# Reading a nanobody interface on an SMI1/KNR4 family protein

The surface this nanobody covers is built from strands, helices and the loops around them. It is rich in tyrosines and carries both acidic and basic side chains. It belongs to our target, an SMI1/KNR4 family protein from Bacillota, and the sequence here may be just one domain of that protein.

Target sequence: MKVKELEQKLIEINVPKDIYSILKGGLPIEQYCITKDGYNWEVYYSERGSKSGLKIFDDEDMACEYFYNKVAKYAK

Starting nanobody: QLQLVESGGGLVQAGGSMRLSCAASGTISRMLVGWHRQAPGKQRELVAKIFRSRIYYDDSVKGRFTISRDNTKNTVYLQMNSLKVEDTAVYYCAAVLPPDLDLDYWGQGTQVTVSS

This is the structural model for those sequences.
């Protein structure tokens, strides 16, 4: 899936909007983040001013599927 | 390494009440914590879960069971009221701790038996 589809799918399954950040980057308080850094995609959890569990992808579909599977547990 | 320990199970008459506890070795306030149950010969099913200010209940227990959290004791509770024989199961506490969503943490389980 592409990043535009990702946000729509998270809304459809009712993942709380306060636990994820899409394409905003930075170090928000206690959120799962997906962002683009040059040609790569970063997926991480932002906590205590740092990126935890940082994983880097060169493929948007793989990054978005990884991110979706990470946050889908918080649905409903 | 996160450890979860369930307690509070036992034998109770139908219509009775029981409270289960899930004590965690780490900070419970950051976790997604759920209660699951498995009756003999059946698949494990989610009963209730709590994350931040959000709570979920399975329809079979809604209005009868209440999940709550005490952050000072790192403990999650399941208050079970109006118990039915079909609530008989092993009850498991499970947690997901950010950022490592690839690992679910499970307790050993506590038996709840509801007699008619």
């Amino acid at each position: 899936m592409k990043v535009k589809e990702l946000e729509q799918k998270l809304i459809e399954i009712n993942v709380p909007k306060d636990i994820y950040s899409i394409l905003k980057g930075g170090l928000p308080i206690e959120q799962y983040c997906i962002t683009k850094d040059g040609y790569n995609w970063e997926v991480y959890y932002s906590e205590r001013g740092s990126k935890s569990g940082l994983k880097i992808f060169d493929d948007e579909d793989m990054a978005c599927e990884y991110f979706y599977n990470k946050v889908a547990k918080y649905a409903k | 390494q996160l450890q979860l320990v369930e307690s509070g199970g036992g034998l109770v008459q139908a219509g009775g009440s029981m409270r289960l506890s899930c004590a965690a070795s780490g900070t419970i306030s950051r976790m997604l914590v759920g209660w699951h149950r498995q009756a003999p010969g059946k698949q494990r099913e989610l009963v209730a879960k709590i994350f931040r200010s959000r709570i979920y209940y399975d329809d079979s227990v809604k209005g009868r069971f209440t999940i709550s959290r005490d952050n000072t004791k790192n403990t999650v509770y399941l208050q079970m009221n109006s118990l039915k024989v079909e609530d008989t199961a092993v009850y498991y506490c499970a947690a997901v701790l950010p950022p490592d969503l690839d690992l679910d943490y499970w307790g050993q389980g506590t038996q709840v038996t509801v007699s008619s």

Every structure and outcome below comes from computation, and no affinity has been measured. Each mutant is made from, and compared with, the baseline, meaning the best design so far. Residues are numbered sequentially along each chain, without an antibody numbering scheme, and CDR1, CDR2 and CDR3 are the nanobody's binding loops.

## 1. Positions 102 and 104

What happens in CDR3 with serine in place of Asp102 and asparagine in place of Asp104? The pair is predicted to weaken binding, so the starting design remains the baseline. Two negative charges disappear, but neither design can be placed reliably on the target, so no contact explains the result.

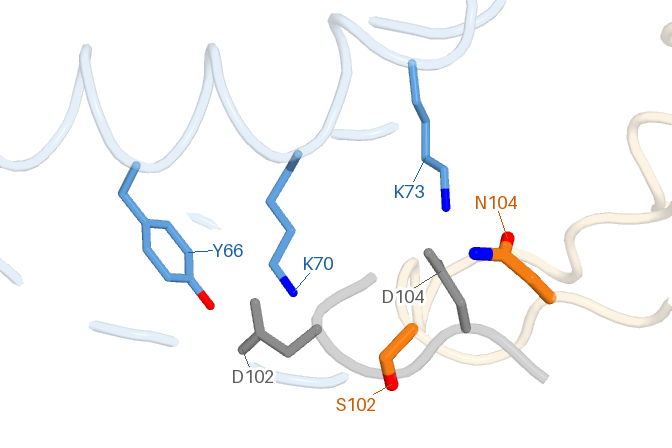
Serine in place of Asp102 and asparagine in place of Asp104, with old side chains gray, new ones orange, and target Tyr66, Lys70 and Lys73 blue. The close-ups each come from a single predicted structure, whose polar contacts are dashed; the text counts only contacts that most of the models share.

## 2. Positions 52 and 56

How about CDR2, with asparagine in place of Arg52 and valine in place of Tyr56? These mutations are predicted to impair binding and are dropped. They remove a positive charge and an aromatic ring, but with the binding geometry still uncertain, we cannot say which matters.

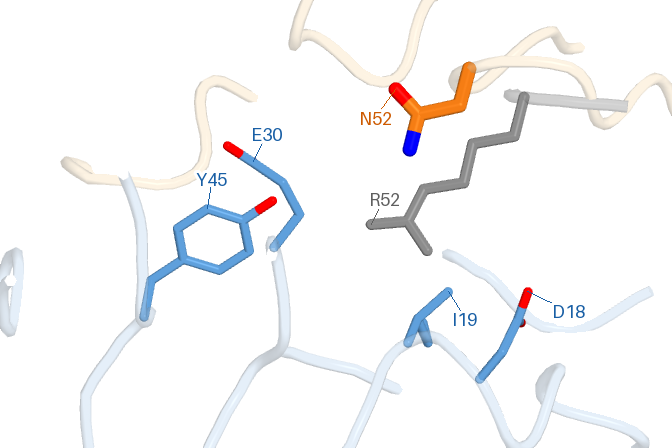
Asparagine in place of Arg52, with target Asp18, Ile19, Glu30 and Tyr45.

## 3. Positions 30 and 32

What if CDR1 takes glutamate in place of Arg30 and arginine in place of Leu32? The combination is predicted to diminish binding, and the baseline stands. One mutation reverses a charge and the other adds a charge at a hydrophobic position. Again there is no dependable complex to interpret.

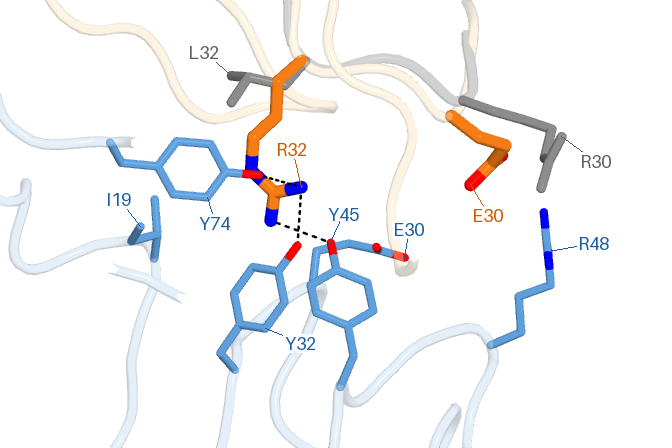
Glutamate in place of Arg30 and arginine in place of Leu32, with the old binder laid onto the new pose beside target Ile19, Glu30, Tyr32, Tyr45, Arg48 and Tyr74.

## 4. Position 99

What would you expect from tyrosine in place of Pro99, in CDR3? It is predicted to improve binding, and this mutant becomes the baseline. The nanobody now settles into a credible position, with Tyr99 resting against target Glu47. The gain could come from the new ring or from releasing proline's constraint on the backbone, and this comparison cannot separate the two.

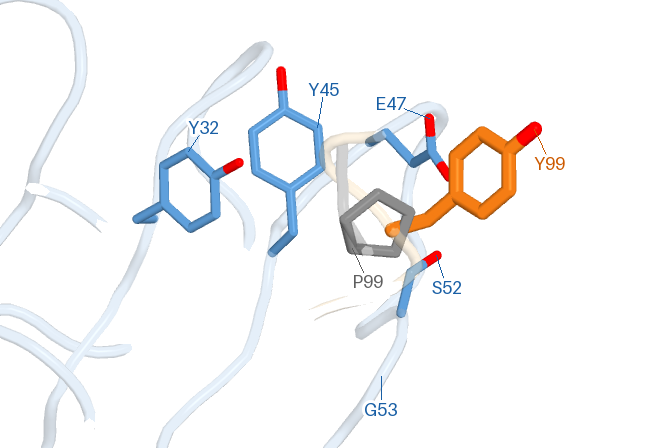
Tyrosine in place of Pro99, with target Tyr32, Tyr45, Glu47, Ser52 and Gly53.

## 5. Position 52

How does phenylalanine in place of Arg52 fare? It is predicted to weaken binding sharply, so arginine stays. In the baseline, Arg52 forms a hydrogen bond to the backbone of target Glu30. A phenylalanine side chain cannot donate that bond, which may be why the mutant has no well-defined place on the target.

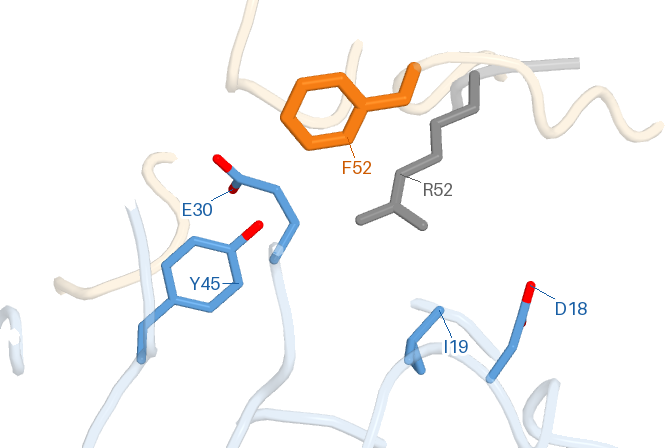
Phenylalanine in place of Arg52, with target Asp18, Ile19, Glu30 and Tyr45.

## 6. Positions 30 and 52

And asparagine in place of Arg30, together with lysine in place of Arg52? This is predicted to impair binding severely, and neither mutation is kept. The nanobody's Arg30 makes salt bridges with target Glu30 and Glu47, despite lying near the similarly charged target Arg48. Asparagine gives up that charge, while Lys52 stays positive but lacks arginine's reach and hydrogen-bonding geometry. Either could explain why the modelled complex is no longer reliable.

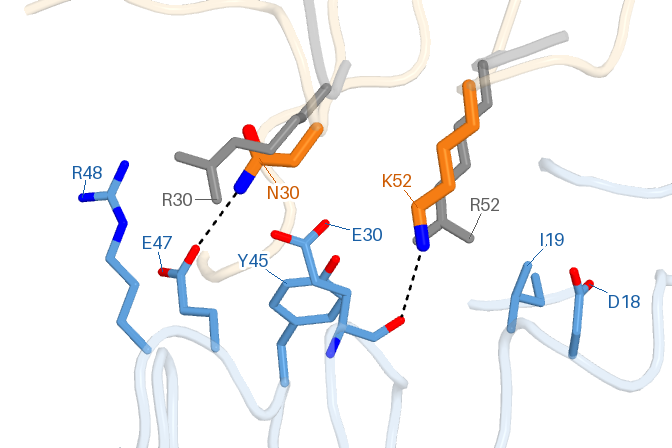
Asparagine in place of Arg30 and lysine in place of Arg52, with target Asp18, Ile19, Glu30, Tyr45, Glu47 and Arg48.

## 7. Position 56

What does glutamate in place of Tyr56 do? It is predicted to leave binding about the same, and the baseline keeps its tyrosine. Both side chains lie against target Lys76, so this contact apparently does not require a ring. Notice that no salt bridge appears: neighboring opposite charges do not always pair.

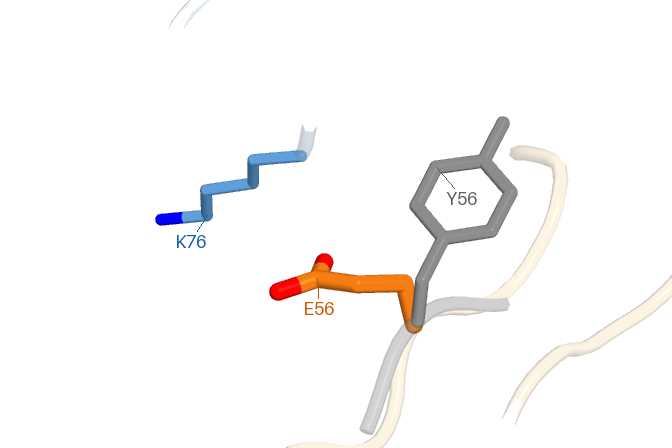
Glutamate in place of Tyr56, with target Lys76.

## 8. Position 100

What follows from a charge reversal in CDR3, arginine in place of Asp100? The mutation is predicted to boost binding and is carried forward. The backbone of Asp100 hydrogen-bonds to target Lys70, whereas Arg100 has no lasting partner. Elsewhere, the nanobody's Pro98 gains packing against target Tyr32, while its Asp102 loses a salt bridge to target Lys55 and a hydrogen bond to target Tyr66. The loop seems to shift, but this mixed exchange does not clearly explain the gain.

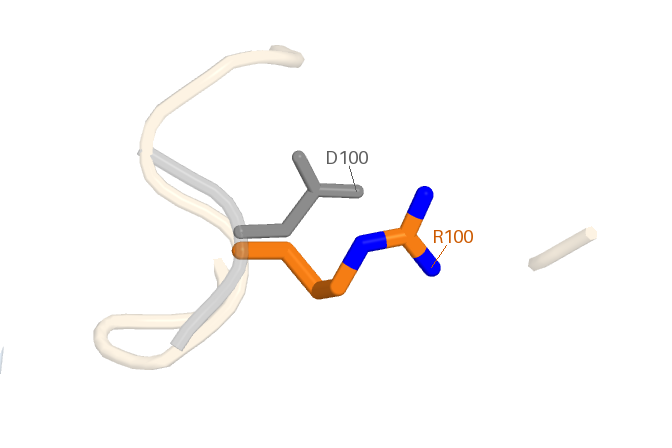
Arginine in place of Asp100, with no target residue close enough to draw.

## 9. Positions 97 and 99

Where do we end up with asparagine in place of Leu97 and proline in place of Tyr99? Together they are predicted to strengthen binding, giving a new baseline. Position 97 has no consistent contact before or after. The restored Pro99 meets target Glu47, as the tyrosine does, and also target Tyr45, whose aromatic ring suits a proline. Tyrosine is therefore dispensable at 99 in this setting. Its earlier advantage may depend on the rest of the loop, and neither mutation can claim this gain alone.

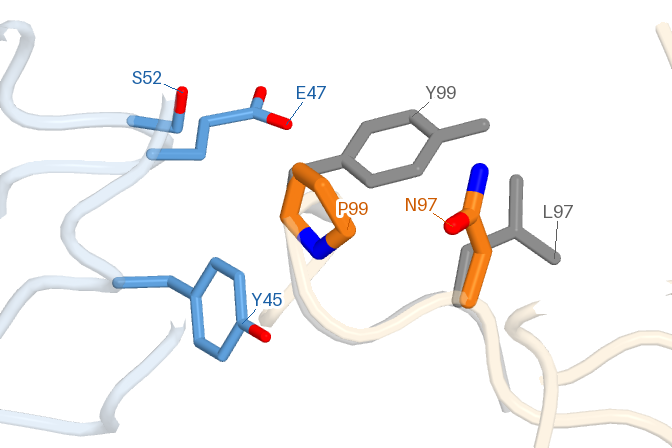
Asparagine in place of Leu97 and proline in place of Tyr99, with target Tyr45, Glu47 and Ser52.

## 10. Positions 33 and 100

What about isoleucine in place of Val33 and aspartate in place of Arg100? The pair is predicted to improve binding, and both join the baseline. Neither position steadily touches the target in either design, but the nanobody's Asp102 regains its hydrogen bond to target Tyr66. That suggests an indirect effect on loop shape. With aspartate back, we also see that position 100 need not be positive.

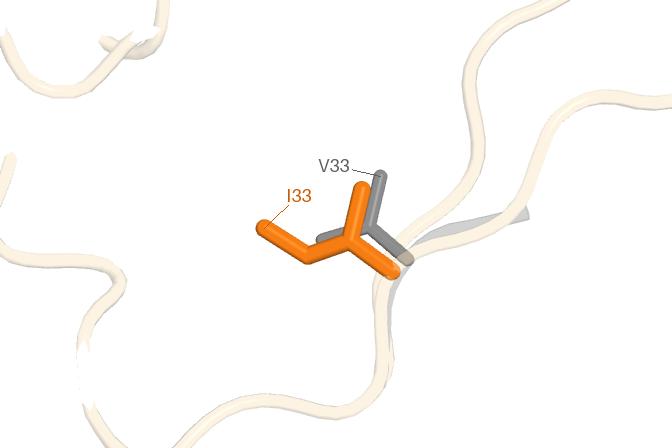
Isoleucine in place of Val33, with no target residue near enough to show.

## 11. Position 101

How does the design respond to tyrosine in place of Leu101? This is predicted to diminish binding greatly, and leucine is retained. Leu101 nestles among target Tyr32, Tyr44, Tyr45 and Tyr66, with its backbone hydrogen-bonded to target Lys70. Tyr101 keeps that bond but packs only against Tyr66 and Lys70. The larger, more polar side chain probably fits the tyrosine cluster poorly, and a new salt bridge from the nanobody's Arg52 to target Asp18 does not compensate.

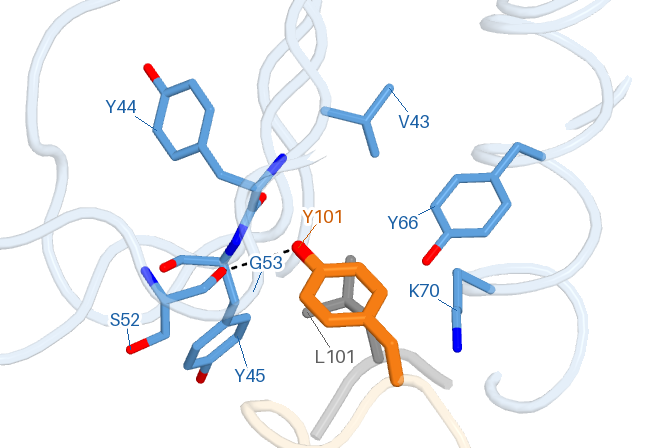
Tyrosine in place of Leu101, with target Val43, Tyr44, Tyr45, Ser52, Gly53, Tyr66 and Lys70.

## 12. Positions 51 and 96

What is your guess for methionine in place of Phe51 and tryptophan in place of Val96? They are predicted to weaken binding drastically and are discarded. In the baseline, Phe51 lies against target Ile19 and Tyr74, while Val96 only grazes target Tyr32, Lys73 and Tyr74. The mutant has no trustworthy placement. Losing the ring at 51 or crowding position 96 could each be responsible.

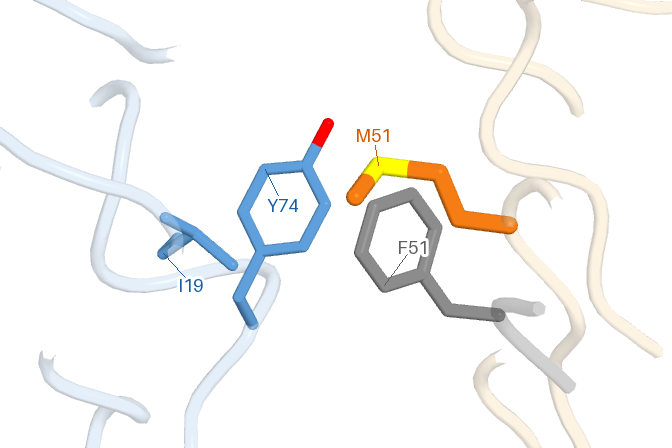
Methionine in place of Phe51, with target Ile19 and Tyr74.

## 13. Positions 32 and 51

What if methionine in place of Phe51 comes with isoleucine in place of Leu32? This pairing is also predicted to impair binding severely, leaving the baseline unchanged. Leu32 normally presses against target Lys73 and Tyr74, sharing that tyrosine with the nanobody's Phe51, but the mutant's orientation is uncertain. Methionine is the common suspect in this mutant and the previous one, although it is not tested alone.

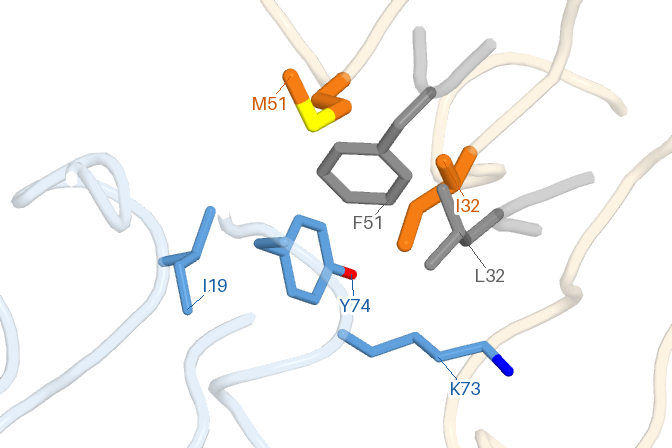
Methionine in place of Phe51 and isoleucine in place of Leu32, with target Ile19, Lys73 and Tyr74.

## 14. Positions 32 and 101

How do serine in place of Leu32 and phenylalanine in place of Leu101 compare with the baseline? They are predicted to diminish binding by a wide margin, and neither is adopted. Ser32 still reaches target Tyr74 but loses Lys73. Phe101 keeps the target's tyrosine cluster and adds packing against Val43 and Lys70, yet loses its backbone hydrogen bond to that lysine. The nanobody's Arg52 even gains a salt bridge to target Asp18 and a hydrogen bond to its backbone. Extra contacts clearly guarantee nothing, and the cost may lie with either mutation.

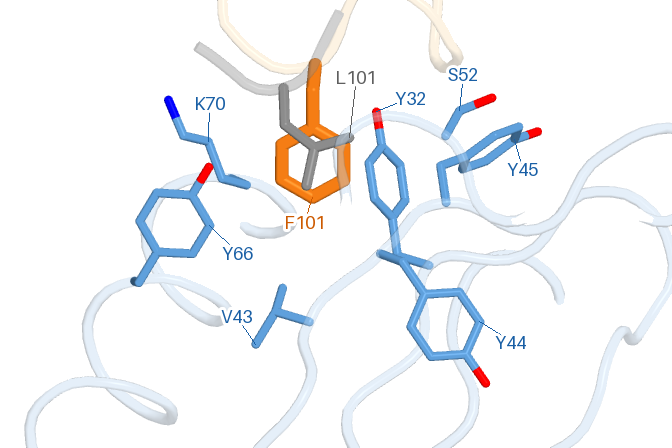
Phenylalanine in place of Leu101, with target Tyr32, Val43, Tyr44, Tyr45, Ser52, Tyr66 and Lys70.

## 15. Positions 30 and 31

What comes of lysine in place of Arg30 and leucine in place of Met31? This CDR1 pair is predicted to strengthen binding, and the mutant becomes the baseline. Lys30 keeps the salt bridge to target Glu30, loses the one to Glu47, and remains near target Arg48. Neither residue at 31 makes a persistent contact. The contacts do not account for the gain, though they suggest that the Glu47 bridge is optional.

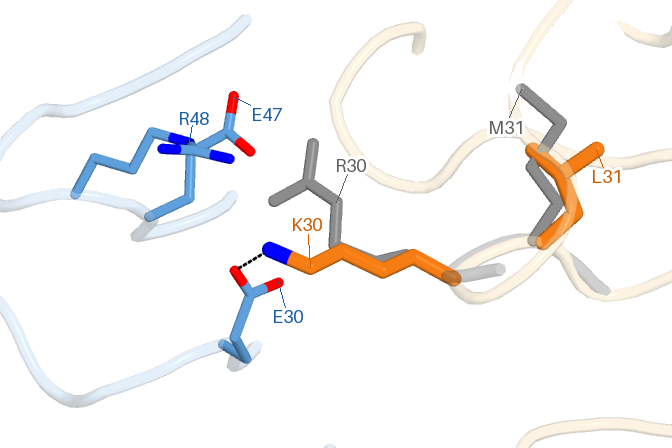
Lysine in place of Arg30 and leucine in place of Met31, with target Glu30, Glu47 and Arg48.

## 16. Positions 32 and 56

What happens with phenylalanine in place of both Leu32 and Tyr56? The mutations are predicted to weaken binding greatly, so the baseline holds. Phe32 still meets target Lys73 and Tyr74, and Phe56 still meets target Lys76, but the nanobody's Leu101 loses touch with target Tyr44. Since position 56 tolerates glutamate in an earlier baseline, extra bulk at 32 is the likelier cause, though this remains an inference.

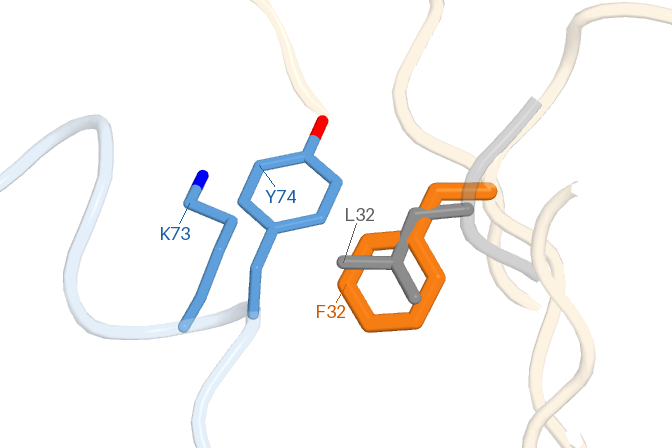
Phenylalanine in place of Leu32, with target Lys73 and Tyr74.

## The resulting design

The best design is mutant 15, predicted to bind far better than the start and modelled with a confident interface.

Final nanobody: QLQLVESGGGLVQAGGSMRLSCAASGTISKLLIGWHRQAPGKQRELVAKIFRSRIYYDDSVKGRFTISRDNTKNTVYLQMNSLKVEDTAVYYCAAVNPPDLDLDYWGQGTQVTVSS

It carries lysine in place of Arg30, leucine in place of Met31, isoleucine in place of Val33 and asparagine in place of Leu97. Positions 99 and 100 have returned to their original residues. Of the changed residues, only Lys30 steadily contacts the target, so much of the gain may come from how the loops are shaped.

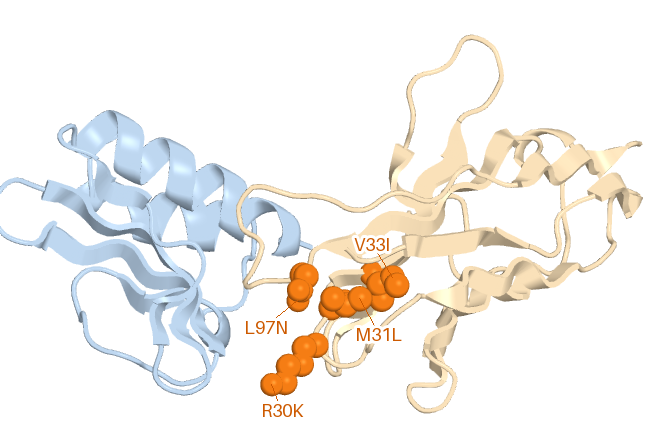
The whole final complex, with the target pale blue, the nanobody pale orange, and side chains that differ from the start as orange spheres.

## What does this target want from a binder?

The predictions favor closely fitted nonpolar side chains against the target's tyrosines. In CDR3, that means leucine at 101 among target Tyr32, Tyr44, Tyr45 and Tyr66, with the nanobody's Pro98 and Pro99 also against Tyr45. At target Tyr74, they favor leucine at 32 and phenylalanine at 51, although the evidence for those comes from paired mutations.

Around this packing, they favor complementary polar groups: a positive residue at 30 for the side chain of target Glu30, and arginine at 52 for its backbone. The final model also pairs the nanobody's Asp102 and Asp104 with target Lys70 and Lys73, respectively. Its Arg54 pairs with target Asp18, and its Lys49 bonds to the backbone of target Lys73 and Ala75, but neither position is varied here. Position 56 appears more permissive.

The predictions argue against aromatic replacements at 101 or 52, against reshaping the side chains at 32 and 51, and against removing the charges at 30, 102 and 104. They also favor exploring loop positions that do not touch the target, such as 31, 33 and 97, while the main contacts stay intact.